The target is a peptidoglycan binding-like domain-containing protein from Streptomyces.

Target sequence: MTAGAAVLTVGLGASPASAKASDGFVRGYDKFTDDFDDEGTLSTTVNEKSNATCLWQSILWAEGINASRDSVDGVFGDRTAEATRILQDRWGLTNDGVVGKGTFAEAGDRLEYRNGSTFRGEELGVTYRGSKYAIWLYRDVQGRYQFRDGNGDMRIAGYDHWTCTT

Starting nanobody (VHH), numbered sequentially along the chain: DVQLVESGGGLVQAGGSLRLSCAASGFTFSSTDMYWGRQAPGKGREWVSGIDADGEYIAYASSVKGRFTISRDNAKNTLYLQMNNLKPEDTALYYCAKMINYKAPEFYWGQGTQVTVSS

In silico complex, binder last:
């Protein structure tokens, strides 16, 4: 409530480096348009089995690259890397098949408000607007992004755990 | 012209109930996500609740969850807010809203209806 961070904080509502990349989840606070700016890395060797990978594969599906929900398994293999290179090329990024901060940030430009509040401690509904499909995302009261996996179950997009299913 | 006209406000004792209505015109209501906001004296406007066009996704501010119910009637172009177990801190000017910029976000707000909850 006191917004103590706002009293002493120079930047935005969330600490960019320590709050996102180091705390194990795709996460944001306050305005949502920069929530993906400091996320990643996902690759065949980094966070390769994770719910964050599952979220990324859902994004690939929404962009029309993964044609089947069976491809949303949370395992960043060669197929996911190839699909990532295709999307990176479409977006004018280095097409290395690695979801680093630049690639994740570009996905973040496709987030839209849906419902809820951007205030800390409130739930926020966000749409990822893909070129083919939309995905409904939910930022919970702790700022962690949630999504429905290929089987329709709600998952938290963590880097350190893998529970999503097709 | 977009118009959002709120009604149903009034003076009510703590623990009481009110039902707010918002009559909408000038846009396709049935395809538009709708929201309630409020502004207490001396405070900024805050989001209270939202409901998507088909009613499938509903959310509430933590301060009203379990006490307020948003609903819509697309055939009548009307948004509702049922407010139960009202508290003095719910005293505010209540606004109906539609989204105009999903990125900002930015809303078009009605004129508001006053709700005053006496202790």
């Amino acid at each position: 409530m006191t917004a103590g961070a706002a009293v002493l904080t120079v930047g935005l509502g969330a600490s960019p480096a320590s709050a996102k990349a180091s705390d194990g989840f795709v996460r944001g606070y306050d305005k949502f348009t920069d929530d993906f700016d400091d996320e990643g890395t996902l690759s065949t060797t980094v966070n390769e089995k994770s719910n964050a990978t599952c979220l990324w594969q859902s994004i690939l599906w929404a962009e029309g690259i993964n044609a089947s929900r069976d491809s949303v398994d949370g395992v960043f293999g060669d197929r996911t890397a190839e699909a990532t290179r295709i999307l990176q090329d479409r977006w004018g990024l280095t097409n290395d098949g690695v979801v680093g901060k630049g690639t994740f940030a570009e996905a973040g430009d496709r987030l839209e408000y849906r419902n809820g509040s951007t205030f800390r401690g409130e739930e926020l509904g966000v749409t990822y607007r893909g070129s083919k499909y939309a995905i409904w995302l939910y930022r919970d009261v702790q700022g962690r992004y949630q999504f429905r996996d290929g089987n329709g179950d709600m998952r938290i997009a963590g880097y350190d755990h893998w529970t999503c299913t097709t | 012209d977009v118009q959002l006209v709120e009604s149903g406000g009034g003076l009510v004792q703590a623990g009481g109930s009110l039902r707010l209505s918002c009559a909408a015109s000038g846009f396709t209501f049935s395809s538009t996500d709708m929201y309630w906001g409020r502004q207490a004296p001396g405070k900024g406007r805050e989001w209270v609740s939202g409901i998507d066009a088909d009613g499938e996704y509903i959310a509430y501010a933590s301060s009203v969850k379990g006490r307020f119910t948003i609903s819509r009637d697309n055939a009548k172009n009307t948004l509702y807010l049922q407010m139960n177990n009202l508290k003095p801190e719910d005293t505010a000017l209540y606004y109906c809203a539609k989204m105009i910029n999903y990125k900002a976000p930015e809303f078009y707000w009605g004129q508001g209806t006053q709700v005053t909850v006496s202790s």

All structures here are predicted, and each outcome is computed from them rather than measured.

The first variant changes aspartate 52 to arginine and tyrosine 57 to asparagine in the binder's CDR2. Asp52 forms a salt bridge with target Arg114, while Tyr57 rests against target Arg114, Asn115, Gly125 and Tyr138. In silico the pair roughly ties the starting design, which remains the current lead. Both new residues touch target Trp136, and Asn57 hydrogen-bonds to Arg114 and Asn115, perhaps offsetting the lost salt bridge.

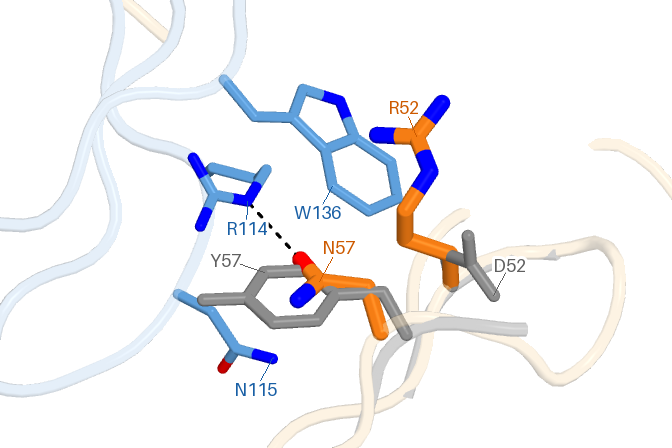
Aspartate 52 to arginine and tyrosine 57 to asparagine, with old side chains (gray) overlaid on new (orange) beside target Arg114, Asn115 and Trp136 (blue). Here and below, any dashes link polar atoms that lie close in one sampled model; the text goes by what most predictions agree on, which may be fewer bonds.

In CDR1, tyrosine 35 to asparagine replaces a ring that lies against target Tyr113 and Asn115 and hydrogen-bonds to the Arg114 backbone. The variant greatly underperforms the current lead in silico. No reliable binding arrangement emerges; asparagine is probably too short to reach those partners.

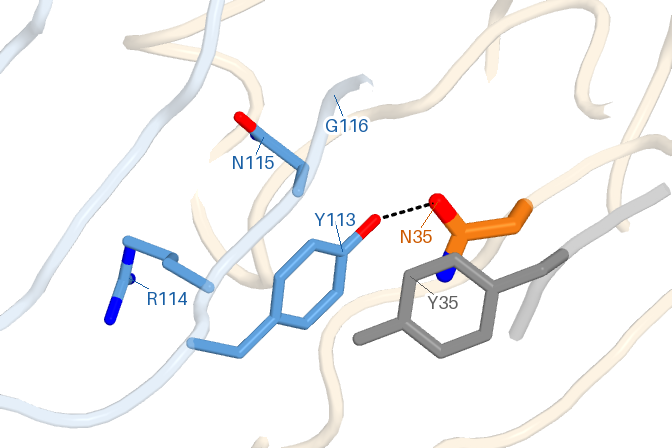
Tyrosine 35 to asparagine, near target Tyr113, Arg114 and Asn115.

Tyrosine 35 to isoleucine alters the same site, together with glycine 50 to serine in CDR2, where the backbone bonds to target Asn115. This combination underperforms by a wide margin in silico. Its placement on the target is uncertain. Losing the ring and hydroxyl is a plausible cause, though the mutations are not separated here.

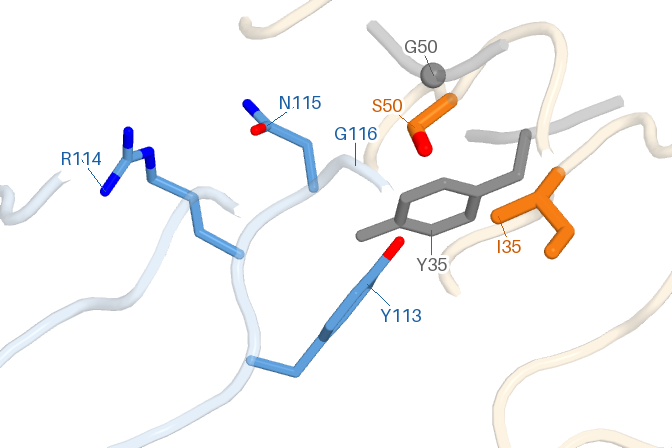
Tyrosine 35 to isoleucine and glycine 50 to serine, with target Tyr113 through Gly116.

Tyrosine 35 to tryptophan offers target Tyr113, Arg114 and Asn115 a larger ring. It underperforms in silico, though less severely than the nonaromatic replacements. Trp35 keeps the Tyr113 packing and the Arg114 backbone bond and adds a bond to Asn115, but binder Gly50 and Ser62 lose their backbone bonds to the target. The bulk may push neighboring contacts out of register.

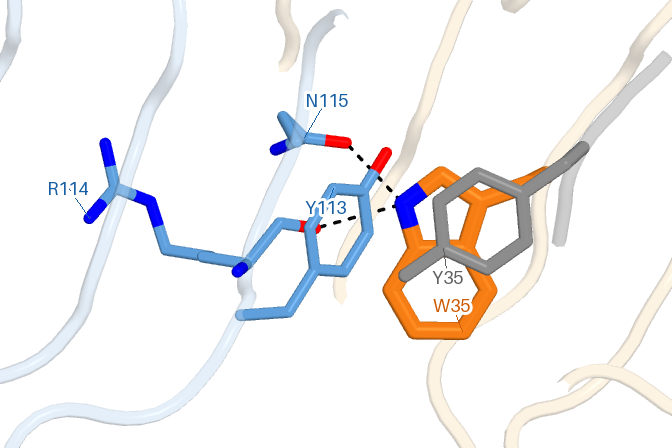
Tyrosine 35 to tryptophan, beside target Tyr113, Arg114 and Asn115.

Next, tyrosine 57 to phenylalanine removes a hydroxyl near target Arg114, and tyrosine 102 to lysine changes a CDR3 residue that touches target Glu112 and pairs backbones with Tyr113. Performance in silico is about unchanged. Phe57 packs much as before and Lys102 preserves the old contacts, but the binder shifts and its Ser62 releases target Glu122. Nearby target Arg129 may counter any attraction between the lysine and Glu112.

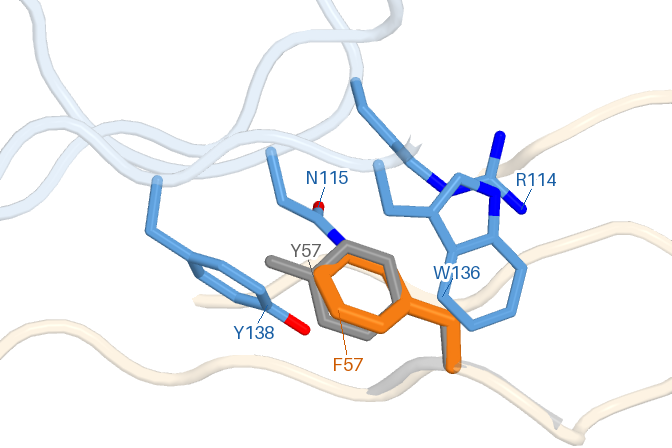
Tyrosine 57 to phenylalanine, old binder overlaid on the new pose, with target Arg114, Asn115, Trp136 and Tyr138.

Glycine 50 to serine returns, now with glutamate 56 to tyrosine. Gly50 bonds to target Asn115, while Glu56 only grazes target Trp136. The variant runs level with the current lead in silico. Ser50 loses that bond, Tyr56 finds no lasting partner, and the Asp52 salt bridge breaks as the binder moves. New packing elsewhere, including binder Lys103 against target Thr33, may compensate.

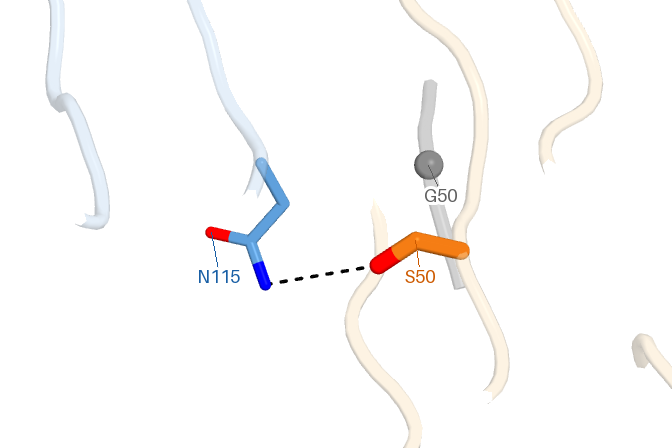
Glycine 50 to serine, next to target Asn115.

Tyrosine 102 to arginine revisits the CDR3 contact with target Glu112 and Tyr113. This variant outperforms in silico and becomes the current lead. In a shifted pose, Arg102 retains those contacts and adds a hydrogen bond to the Tyr113 backbone. Its charge may suit Glu112, but the lysine-bearing variant brings no gain, so arginine's reach and hydrogen bonding probably matter too.

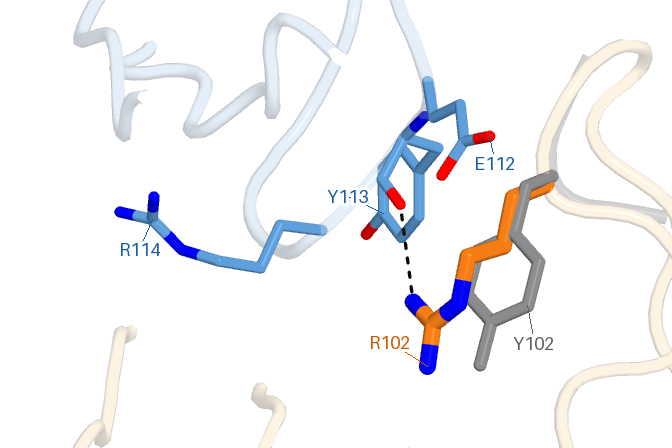
Tyrosine 102 to arginine, with target Glu112, Tyr113 and Arg114.

Isoleucine 51 to valine trims a CDR2 residue that just brushes target Asn115. The result in silico is comparable to the current lead. Valine makes the same marginal contact, suggesting that the removed carbon contributes little.

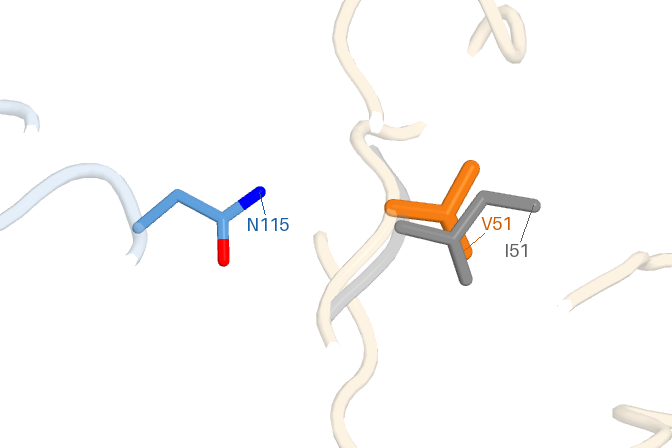
Isoleucine 51 to valine, near target Asn115.

Tyrosine 57 to asparagine is now paired with methionine 99 to valine in CDR3. In the current lead, Tyr57 bonds to target Arg114 and leans on it, Asn115 and Tyr138, while Met99 touches target Tyr113. In silico the pair outperforms, and both mutations are carried forward. Asn57 hydrogen-bonds to Arg114 and Asn115 and meets target Trp136, whereas Val99 makes no lasting contact. A compact amide may suit this polar patch, but the earlier Asn57 variant only ties, and neither mutation is tested alone.

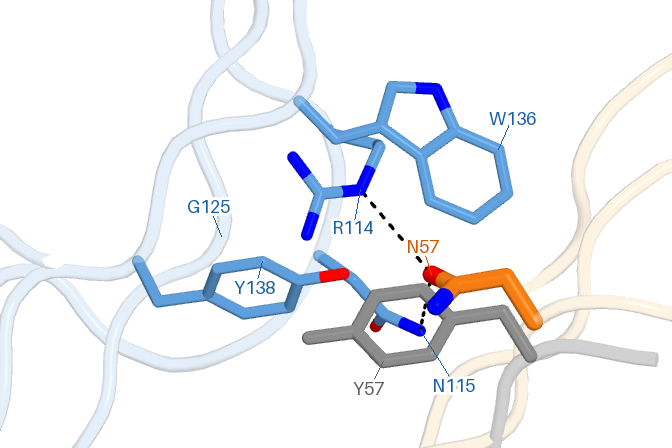
Tyrosine 57 to asparagine, among target Arg114, Asn115, Trp136 and Tyr138.

Glutamate 56 to aspartate shortens a CDR2 side chain with no stable target partner. It makes no appreciable difference in silico and is not kept. Asp56 is equally unengaged, which likely explains the tie, although binder Lys65 gains a salt bridge to target Glu123.

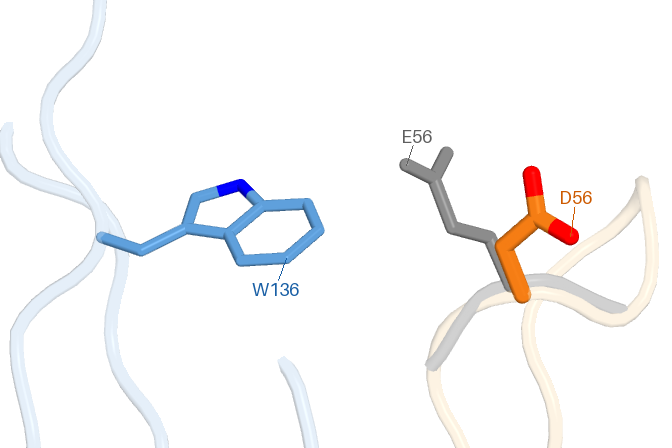
Glutamate 56 to aspartate, near target Trp136.

Another variant combines aspartate 52 to threonine with lysine 103 to arginine in CDR3. Asp52 by now lacks a consistent contact; Lys103 touches target Thr33 and bonds to the backbones of target Asp109 and Leu111. The variant outperforms in silico and takes over as the current lead. The pose adjusts, with Thr52 against target Arg114. Arg103 keeps lysine's contacts, adds a bond to the target Gly108 backbone, and packs against Asp109, forming a salt bridge. Its broad guanidinium group seems suited to the oxygens at this helix end, though Thr52 may share the credit.

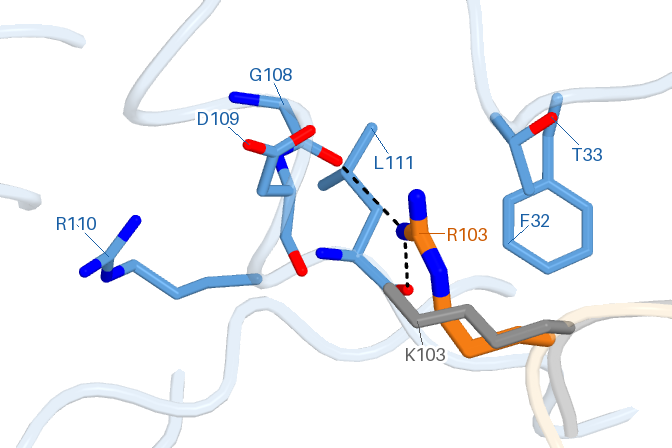
Lysine 103 to arginine, old binder overlaid on the new pose, with target Thr33, Gly108, Asp109 and Leu111.

Tyrosine 35 to arginine replaces the ring against target Tyr113 and Asn115, while isoleucine 100 to leucine changes a CDR3 residue with no regular target contact. Together they underperform heavily in silico. Arg35 bonds to Tyr113 but loses tyrosine's packing and its bond to the Arg114 backbone, and binder Ser62 lets go of target Glu122. Leu100 stays unengaged, making position 35 the likelier cause.

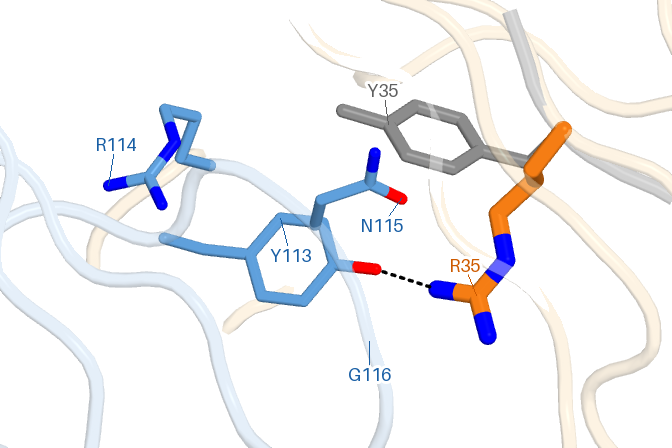
Tyrosine 35 to arginine, beside target Tyr113 through Gly116.

Asparagine 57 to glycine comes with phenylalanine 107 to isoleucine in CDR3. Asn57 engages target Arg114, Asn115 and Trp136, and Phe107 sits against target Tyr113. In silico, the variant underperforms the current lead by a large amount. Gly57 merely skims Trp136, and Ile107 leaves Tyr113 for a faint contact with target Ala6. The lost hydrogen bonds, the lost aromatic packing or both could be responsible.

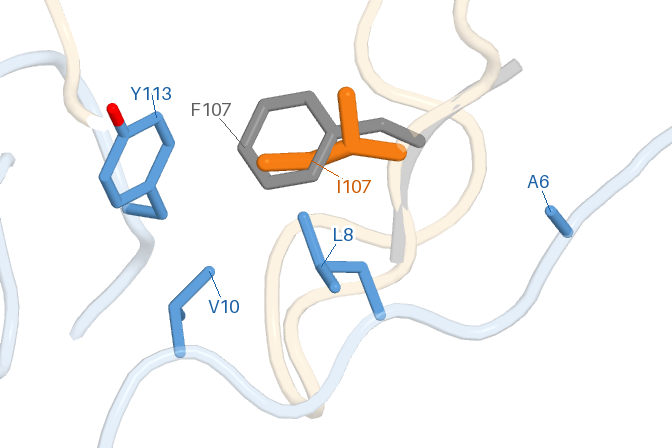
Phenylalanine 107 to isoleucine, with target Ala6, Leu8, Val10 and Tyr113.

Asparagine 57 to tyrosine and arginine 103 to lysine restore starting residues where the current lead bonds to target Arg114 and Asn115 and to the helix end around Asp109. The reversion underperforms in silico. Tyr57 retains only packing against target Trp136, and Lys103 lacks the Gly108 bond and Asp109 salt bridge. This suggests that the polar contacts matter, without showing which site matters more.

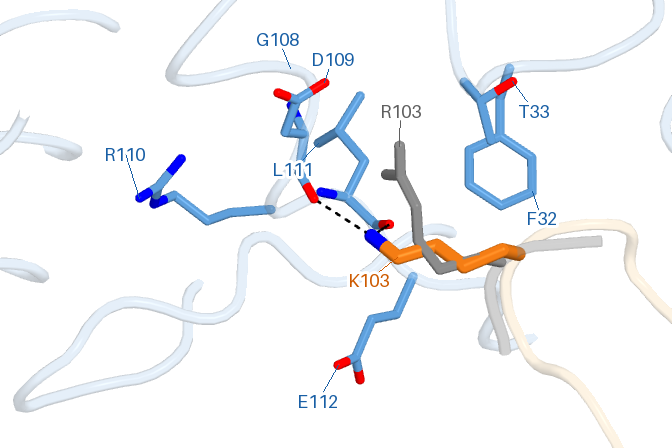
Arginine 103 to lysine, near target Thr33, Gly108, Asp109 and Leu111.

Arginine 103 to histidine changes only the residue that engages target Thr33, Gly108, Asp109 and Leu111. It sharply underperforms in silico. His103 keeps just the Leu111 backbone bond, while binder Trp47 and Ser62 lose contact with target Ser117 and Glu122, respectively. Shorter and mostly uncharged, histidine probably cannot span the site or pair well with Asp109.

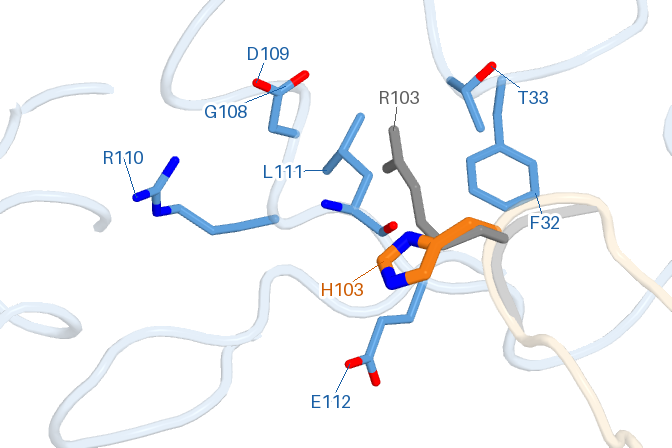
Arginine 103 to histidine, beside target Thr33, Gly108, Asp109 and Leu111.

The best design overall carries aspartate 52 to threonine, tyrosine 57 to asparagine, methionine 99 to valine, tyrosine 102 to arginine and lysine 103 to arginine. It far outperforms the start in silico, with a confidently predicted interface.

Final sequence: DVQLVESGGGLVQAGGSLRLSCAASGFTFSSTDMYWGRQAPGKGREWVSGITADGENIAYASSVKGRFTISRDNAKNTLYLQMNNLKPEDTALYYCAKVINRRAPEFYWGQGTQVTVSS

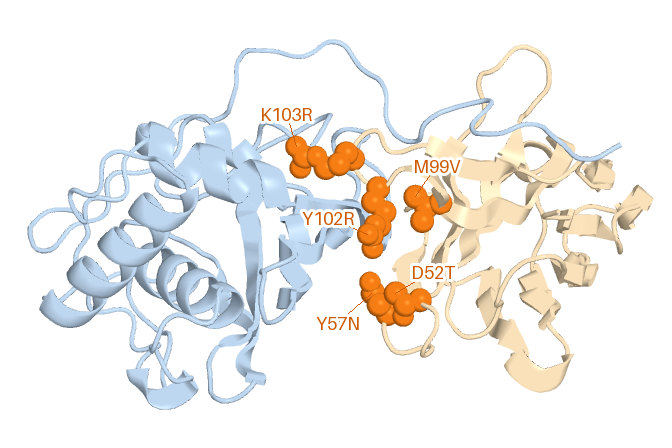
The final complex, with the target pale blue, the binder pale orange and mutated side chains as orange spheres.

Against this target, the predictions favor aromatic packing around target Tyr113, flanked by polar contacts. Binder Tyr35, Pro105 and Phe107 surround that ring, and tyrosine at 35 fares better than every replacement tried. Arginine is preferred at binder 102, beside target Glu112, and at 103, where it reaches Asp109 and the nearby backbone. In CDR2, the favored combination puts small polar Thr52 and Asn57 against target Arg114, though their separate contributions are unresolved. Framework Trp47 covers target Gly116 and Ser117, while binder Ser62 and Lys65 meet target Glu122 and Glu123.

Conservative mutations at binder 51 and 56 change little. The predictions disfavor replacing Tyr35, especially with a nonaromatic residue, placing histidine at 103, and removing the Asn57 amide and Phe107 ring together.